Mutating a minibinder against a Halobacteriales polyketide cyclase

The target is a Halobacteriales protein annotated as polyketide cyclase / dehydrase and lipid transport, possibly a single domain of it.

Target sequence: MRTVEVSRFVAAPPAAVGNAVTAESLVAFEGTFSVRDVEEREGEWLVAASARGLDASFRVTETDAGWRVEQAGGAGPFETLTTEVSWRAENEGARVTATSTVSLGLPIAAVTDRIAAWKRRGELERFLDALADAV

Starting binder sequence: SQLEADQSLLKYARMLYDDFRDHVARVGLTVAGESGAAKRLFRIEKIMLPILGKPIDGLAEKVRIAKAQ

Co-folded model of the target and the binder:
Amino acid sequence: MRTVEVSRFVAAPPAAVGNAVTAESLVAFEGTFSVRDVEEREGEWLVAASARGLDASFRVTETDAGWRVEQAGGAGPFETLTTEVSWRAENEGARVTATSTVSLGLPIAAVTDRIAAWKRRGELERFLDALADAV
Amino acid sequence: SQLEADQSLLKYARMLYDDFRDHVARVGLTVAGESGAAKRLFRIEKIMLPILGKPIDGLAEKVRIAKAQ
């Protein structure tokens, strides 16, 4: 199991960041999965997405500081995938932080989870860049 | 089911391998002075190859071409 954290200053007020972060953008801005459907249920959003023949579902919930995204259902590729996105005022804009924990559950987890964490870091960096471009 | 989860994991592992291979090719173009990069890439290739059942085709040649530019 590996955890990665990235953060970026965004030249927009926290309210603008909050408006741009949605169940759809939390998945789509990472640049791996294309969102196919978003369903709102009581207290959560279910995002159906696909990439290169892999189907995945994500559960998205609001937190006190922002949002949580995790793999939904039992047919997905991850043993663990959880992402938290939060932001706070900083200078004339906002500091946006994304933290993700990943495990594939493979026998050589010290290596395979490290490579998965490398991919997660790139995905979070793309998310933050797309968010900054959207505000 | 566990079968569906295993198939999903193999698809993700292939995606991970392909993205890593493309990163290695790009890093060979742009990273100067990263002394451990080639060693890390070789180690990861040896680990992923048995999982995916395929060699990393053309990687060494892509790195060689990129460095010649």

All structures and binding effects here are model predictions, so experiments might show something different.

After A5L+S8D+L9F, the binder is predicted to hold the target far more loosely than its parent, the starting design. No reliable bound structure emerges. In the parent's first helix, Ala5 touches target Ala75, Ser8 hydrogen-bonds to that residue's backbone, and Leu9 meets target Leu104 and Leu106. Larger side chains may crowd these loops, and aspartate cannot donate a hydrogen bond as serine can.

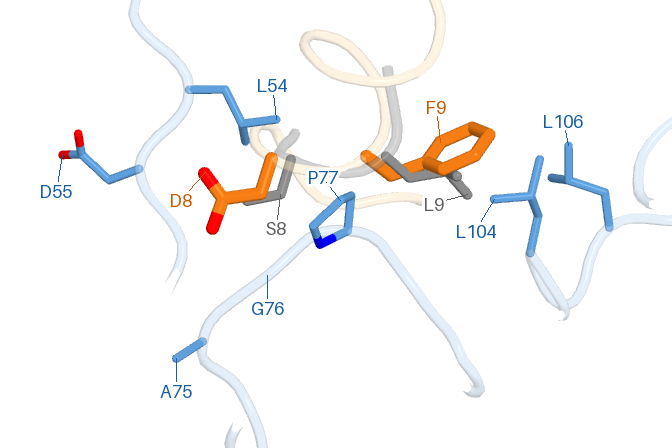
S8D and L9F near target Ala75, Pro77 and Leu106, with old side chains gray, new ones orange and target residues blue. In every panel, a dashed line is a polar contact in that particular model; the text goes by what most predictions agree on, which may be fewer bonds.

L16W+D19K, further along the first helix, is predicted to disfavor binding strongly, and the mutant's placement is uncertain. The parent's Leu16 fits against target Ile115, Ala116 and Lys119, while its Asp19 forms salt bridges with target Arg52 and Lys119. Tryptophan may be too bulky, and lysine would bring positive charge to an already positive patch.

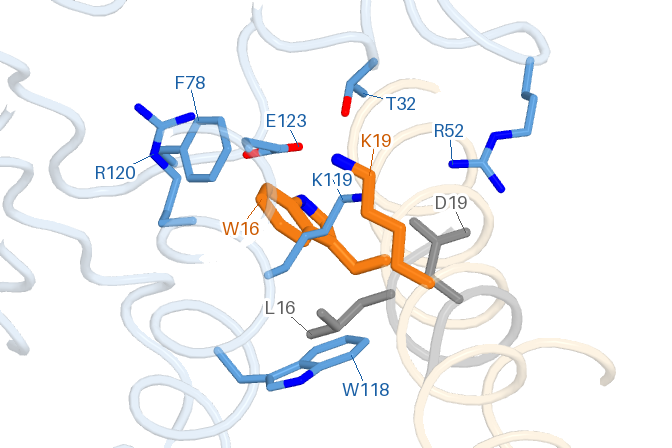
L16W and D19K, overlaid on the parent's pose, near target Arg52, Trp118 and Lys119.

For L16V+D19L, predicted affinity is greatly diminished, again without a dependable pose. Valine has less reach than leucine toward target Ile115 and Ala116, and it is a poorer helix former. Leucine at binder position 19 cannot form the salt bridges. Either change could account for the loss.

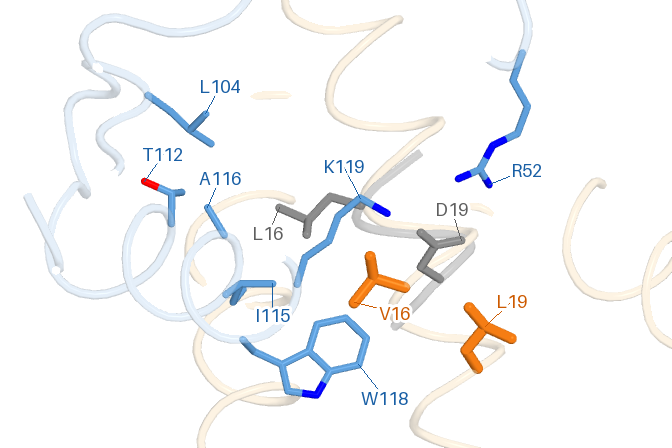
L16V and D19L, overlaid on the parent's pose, near target Arg52, Ile115 and Lys119.

Modeling suggests that with L16Q+D19E+H23V the binder loses much of its affinity. The complex is too uncertain to inspect. Glutamate preserves the charge at position 19, but glutamine puts a polar group in Leu16's largely hydrophobic site, and valine replaces the His23 ring that lies against target Trp118. Keeping the charge is apparently not enough to offset these changes.

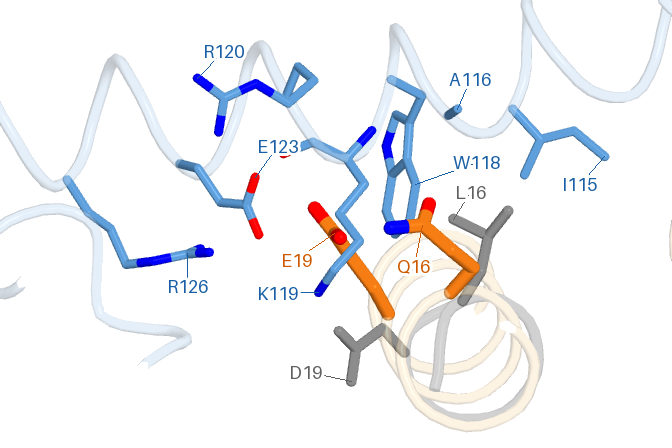
L16Q and D19E, overlaid on the parent's pose, near target Ile115, Trp118 and Lys119.

For I44L+P50A, both in the second helix, the predicted binding outlook is positive. Ile44 only grazes target Ile115, whereas Leu44 settles against target Val111 and Arg114. Position 50 has no lasting target contact before or after, though replacing proline may make the helix more regular. Binder Leu9 also gains target Pro77, and binder Phe20 gains Ile115. The credit cannot be divided between the mutations, and this mutant becomes the parent.

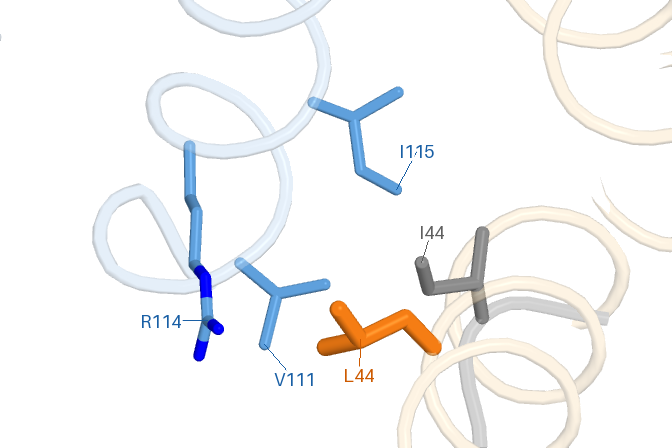
I44L beside target Val111, Arg114 and Ile115.

After L9I+L16M+I51V, the modelled binder grips the target much more loosely than the parent does. Ile9 keeps target Pro77 and Leu106, and Met16 retains leucine's partners while adding target Leu104. The visible loss is at binder position 51, where the shorter valine lets go of target Pro107 and Ile108. That hydrophobic contact may matter, although the other mutations could contribute. The parent stays.

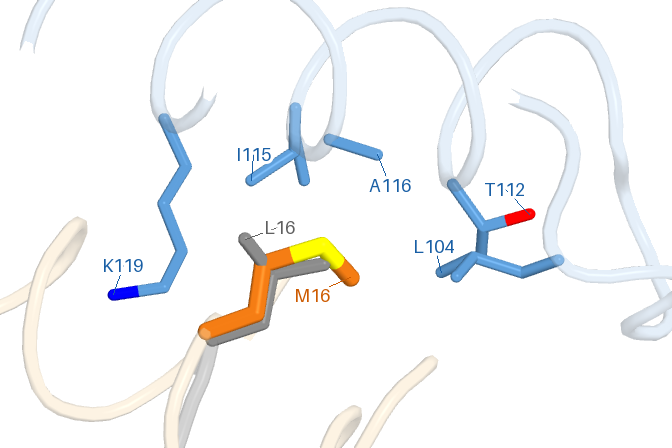
L16M among target Leu104, Ile115, Ala116 and Lys119.

A5K+M15F+L44H is predicted to favor binding strongly. Where Ala5 simply touched target Ala75, Lys5 hydrogen-bonds to the backbone of target Gly76 and Phe78, as suits a long donor beside a loop's carbonyls. Phe15 keeps methionine's contacts with target Ala51, Arg52 and Leu54 but gives up Lys119. His44 exchanges leucine's nonpolar contacts for a hydrogen bond to target Arg114. The new polar interactions plausibly help, though none is tested alone. All three mutations pass into the new parent.

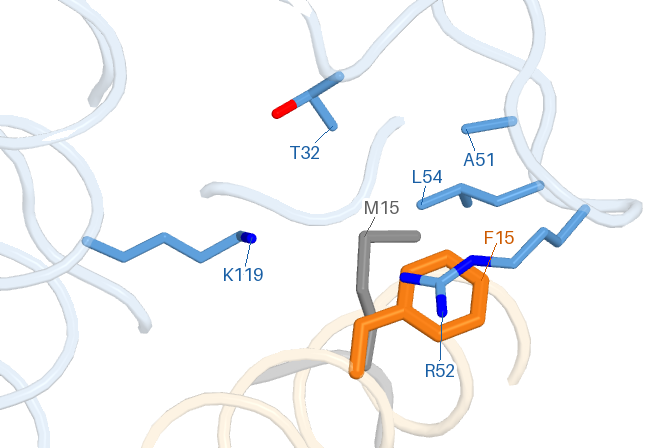
M15F beside target Ala51, Arg52, Leu54 and Lys119.

With K5Q+Y12L+F20Y, predicted affinity falls far below the parent's, and no trustworthy pose is found. The parent's Tyr12 spans target Leu54, Pro77, Phe78, Leu104 and Lys119, a pocket that leucine probably fills less well. Glutamine also shortens and neutralizes the donor at position 5, while tyrosine adds a hydroxyl where binder Phe20 meets target Ile115 and Trp118.

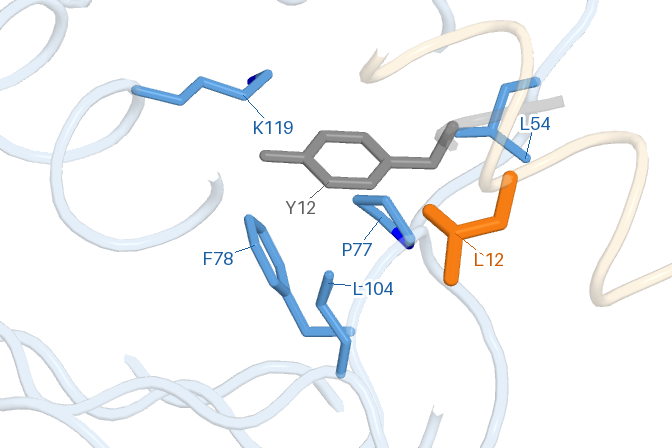
Y12L among target Leu54, Pro77, Phe78, Leu104 and Lys119.

Modeling suggests that F15I+G28F costs the binder a great deal of affinity. Local contacts do not explain this: Ile15 still meets target Ala51, Arg52 and Leu54, and position 28 has no stable target contact either way. The losses are in the second helix, where His44 and Met48 part from target Arg114, and Ile51 from target Ile108. Replacing the flexible glycine may alter how the helices sit together.

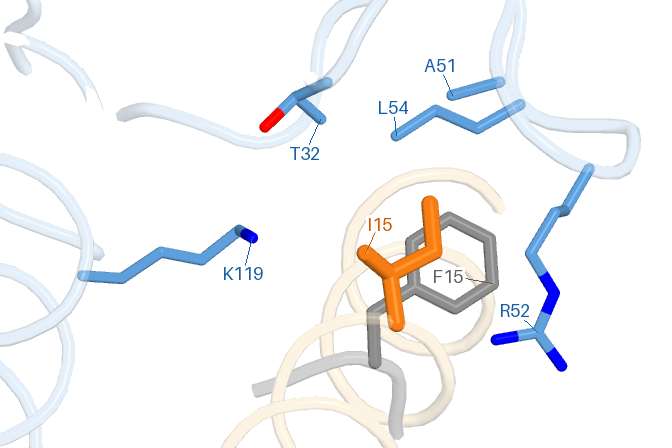
F15I beside target Ala51, Arg52 and Leu54.

For K5H+F15E, the predicted outlook is neutral. His5 keeps the hydrogen bond to target Gly76, loses the one to Phe78 and leans on Pro77. Glu15 only brushes target Arg52. Binder Ser8 loses its bond to target Ala75, while binder Pro55 gains target Ile108 and Thr112. Unless these effects cancel, a hydrophobic ring at position 15 seems dispensable. The parent is kept.

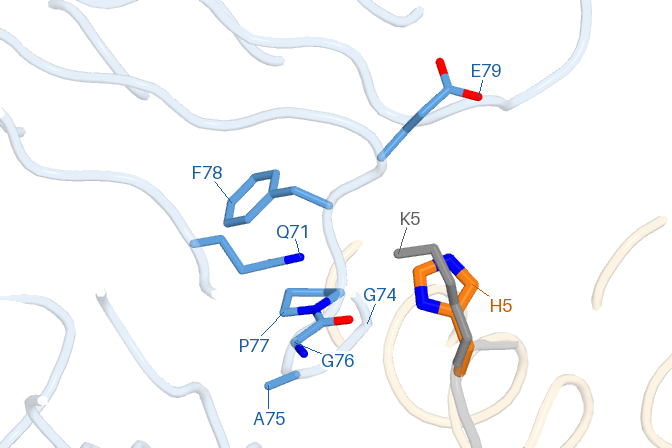
K5H beside target Gly76, Pro77 and Phe78.

After K11H+M48L+L52E, the binder is expected to hold on far more weakly, and the model cannot place it with confidence. In the parent, Lys11 hydrogen-bonds to the backbone of target Gly53, Met48 rests against target Val111 and Arg114, and Leu52 covers target Thr112 and Ile115. Burying glutamate against that last pair would be costly, though shortening the other side chains may hurt too.

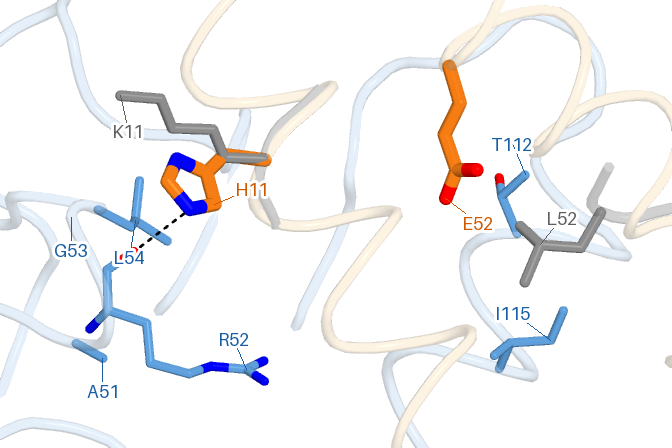
K11H and L52E with target Gly53, Leu54, Thr112 and Ile115.

S8T+Y12I is predicted to disfavor binding sharply, leaving no credible pose. Threonine keeps Ser8's hydroxyl but adds a methyl group close to target Gly76 and Pro77. Isoleucine lacks the reach of Tyr12 across the pocket by target Phe78. Both new residues branch at the beta carbon, which may also strain the helix.

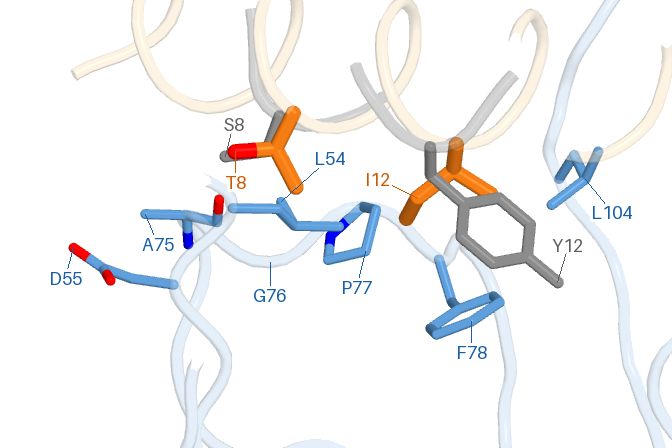
S8T and Y12I, overlaid on the parent's pose, near target Gly76, Pro77 and Phe78.

For Y12H+D19N, computed affinity is diminished relative to the parent. His12 keeps target Leu54 and Pro77, picks up Phe33 and Gly76, and bonds to the Asp55 backbone, but leaves Phe78, Leu104 and Lys119. Asn19 stays against target Trp118 without aspartate's salt bridge to Lys119. Binder Lys5 and Ser8 also lose their hydrogen bonds to the target loop. The new contacts apparently fail to make up for the old.

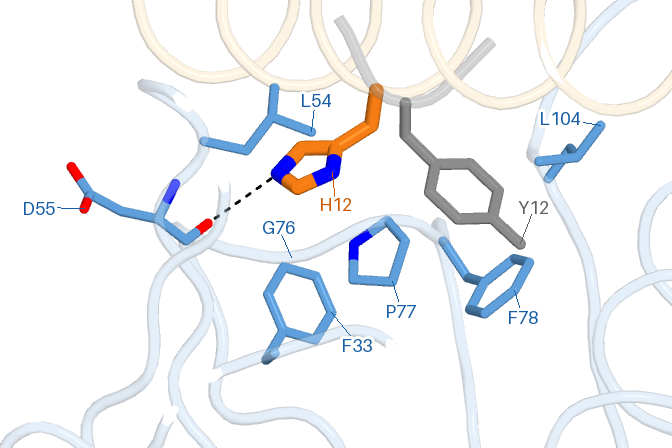
Y12H among target Phe33, Leu54, Asp55 and Pro77.

Modeling suggests that the binder loses affinity with Y12N+F15Y. Asn12 hydrogen-bonds to the backbone of target Pro77 but no longer reaches Phe78, Leu104 or Lys119. Tyr15 gains a bond to the backbone of target Arg52 while leaving Ala51 and Leu54. The loop bonds of binder Lys5 and Ser8 disappear again, hinting that Tyr12 helps position this end of the helix.

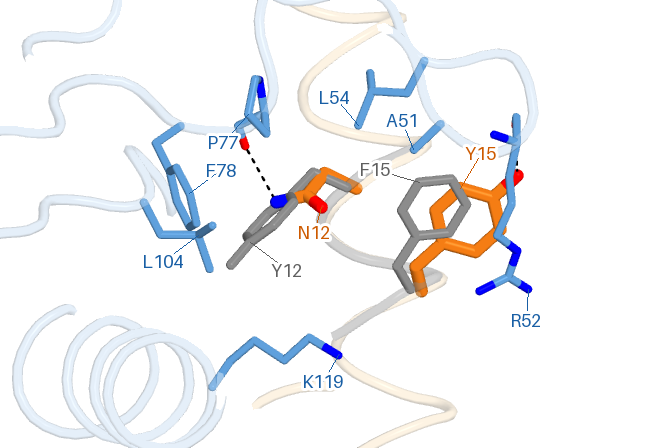
Y12N and F15Y with target Arg52, Leu54, Pro77 and Phe78.

For L9W+Y12E+H23L, the predicted outlook is strongly negative, and the binding mode is unresolved. Glutamate would put a charge in Tyr12's mostly hydrophobic pocket. Tryptophan may overfill the space that Leu9 occupies by target Pro77, Leu104 and Leu106, and leucine removes the His23 ring from beside target Trp118.

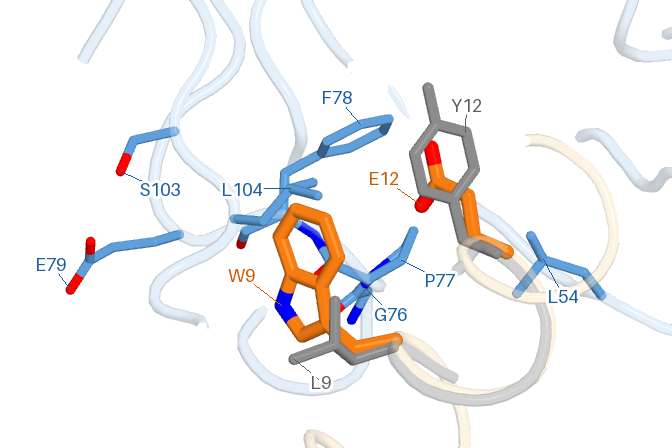
L9W and Y12E, overlaid on the parent's pose, near target Pro77, Phe78 and Leu104.

After S8L+F15D+P55Y, the predicted hold is looser than the parent's. Leu8 adds contact with target Leu54 but cannot make serine's hydrogen bond, and Asp15 scarcely reaches target Arg52. Tyr55 meets target Pro107 and Ile108, where proline met Leu106 and Pro107. Binder Leu9, Ile51 and Leu52 also shed contacts. Since an acid at position 15 was tolerated earlier, the added bulk at 8 or 55 is a reasonable suspect.

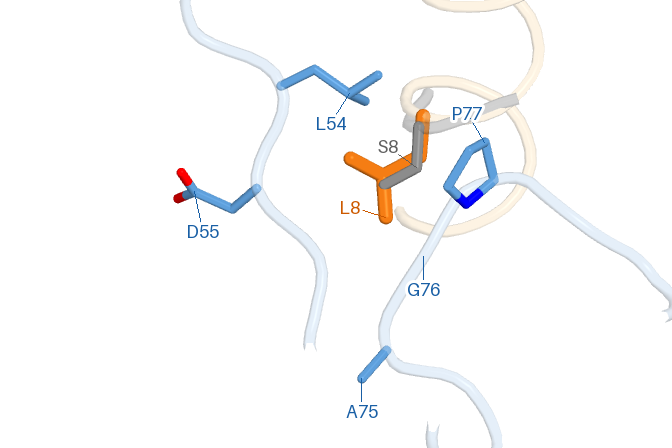
S8L beside target Leu54, Ala75, Gly76 and Pro77.

K11Q+P55A is predicted to have a neutral influence on binding. Gln11 stays against target Leu54 and moves the backbone hydrogen bond from Gly53 to Arg52. Ala55 makes only glancing contact with target Leu106 and Pro107, but binder Leu59 now reaches Leu106, perhaps compensating. Binder His44 loses its bond to target Arg114, so that bond seems optional here. The parent is retained.

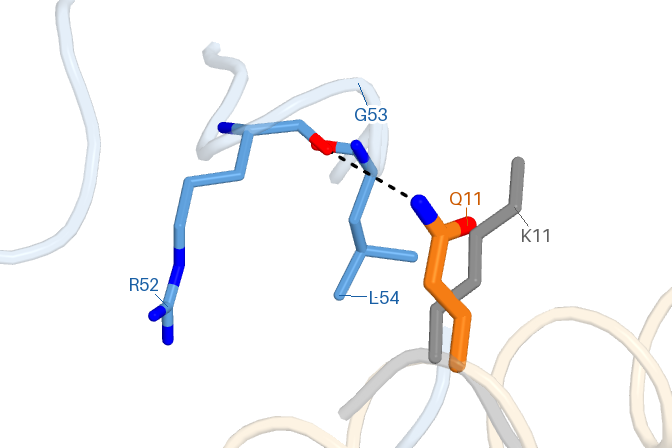
K11Q beside target Arg52, Gly53 and Leu54.

The best design overall is therefore A5K+M15F+I44H+P50A relative to the start. It is predicted to bind far better than the starting design, with a confidently modelled interface.

Final binder sequence: SQLEKDQSLLKYARFLYDDFRDHVARVGLTVAGESGAAKRLFRHEKIMLAILGKPIDGLAEKVRIAKAQ

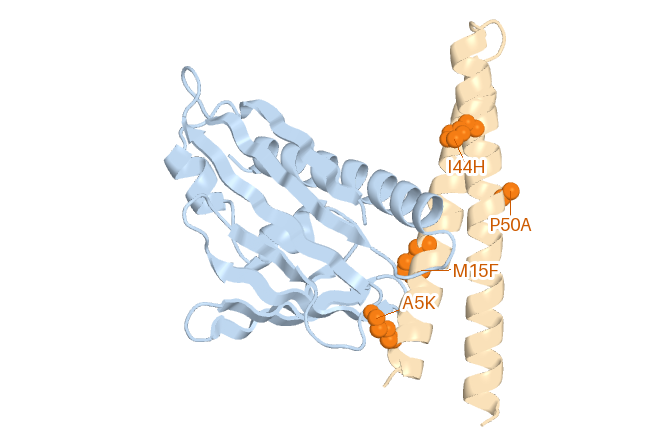
The final complex, with the target pale blue, the binder pale orange and side chains that differ from the start as orange spheres.

Because every mutant combines mutations, the lessons for single positions are inferences. On the binder's first helix, the predictions favor a large aromatic, Tyr12, in the pocket lined by target Leu54, Pro77, Phe78 and Leu104; every mutant replacing it fares worse. They favor leucines at 9 and 16, Phe20 and His23 against target Trp118, and Asp19 paired with target Lys119. The target's loop backbones appear to suit hydrogen-bond donors: lysine or histidine at 5, a small serine at 8, and lysine or glutamine at 11.

On the second helix, the predictions favor hydrophobic Met48, Ile51 and Leu52 along target Ile108 to Ile115, with His44 beside target Arg114 and alanine at 50. Positions 15 and 55 seem more forgiving. The changes to avoid, as modelled, are charges in the hydrophobic sites at 12 and 52, loss of the acid at 19, shorter side chains at 16 and 51, and extra bulk at 8, 9 or 28.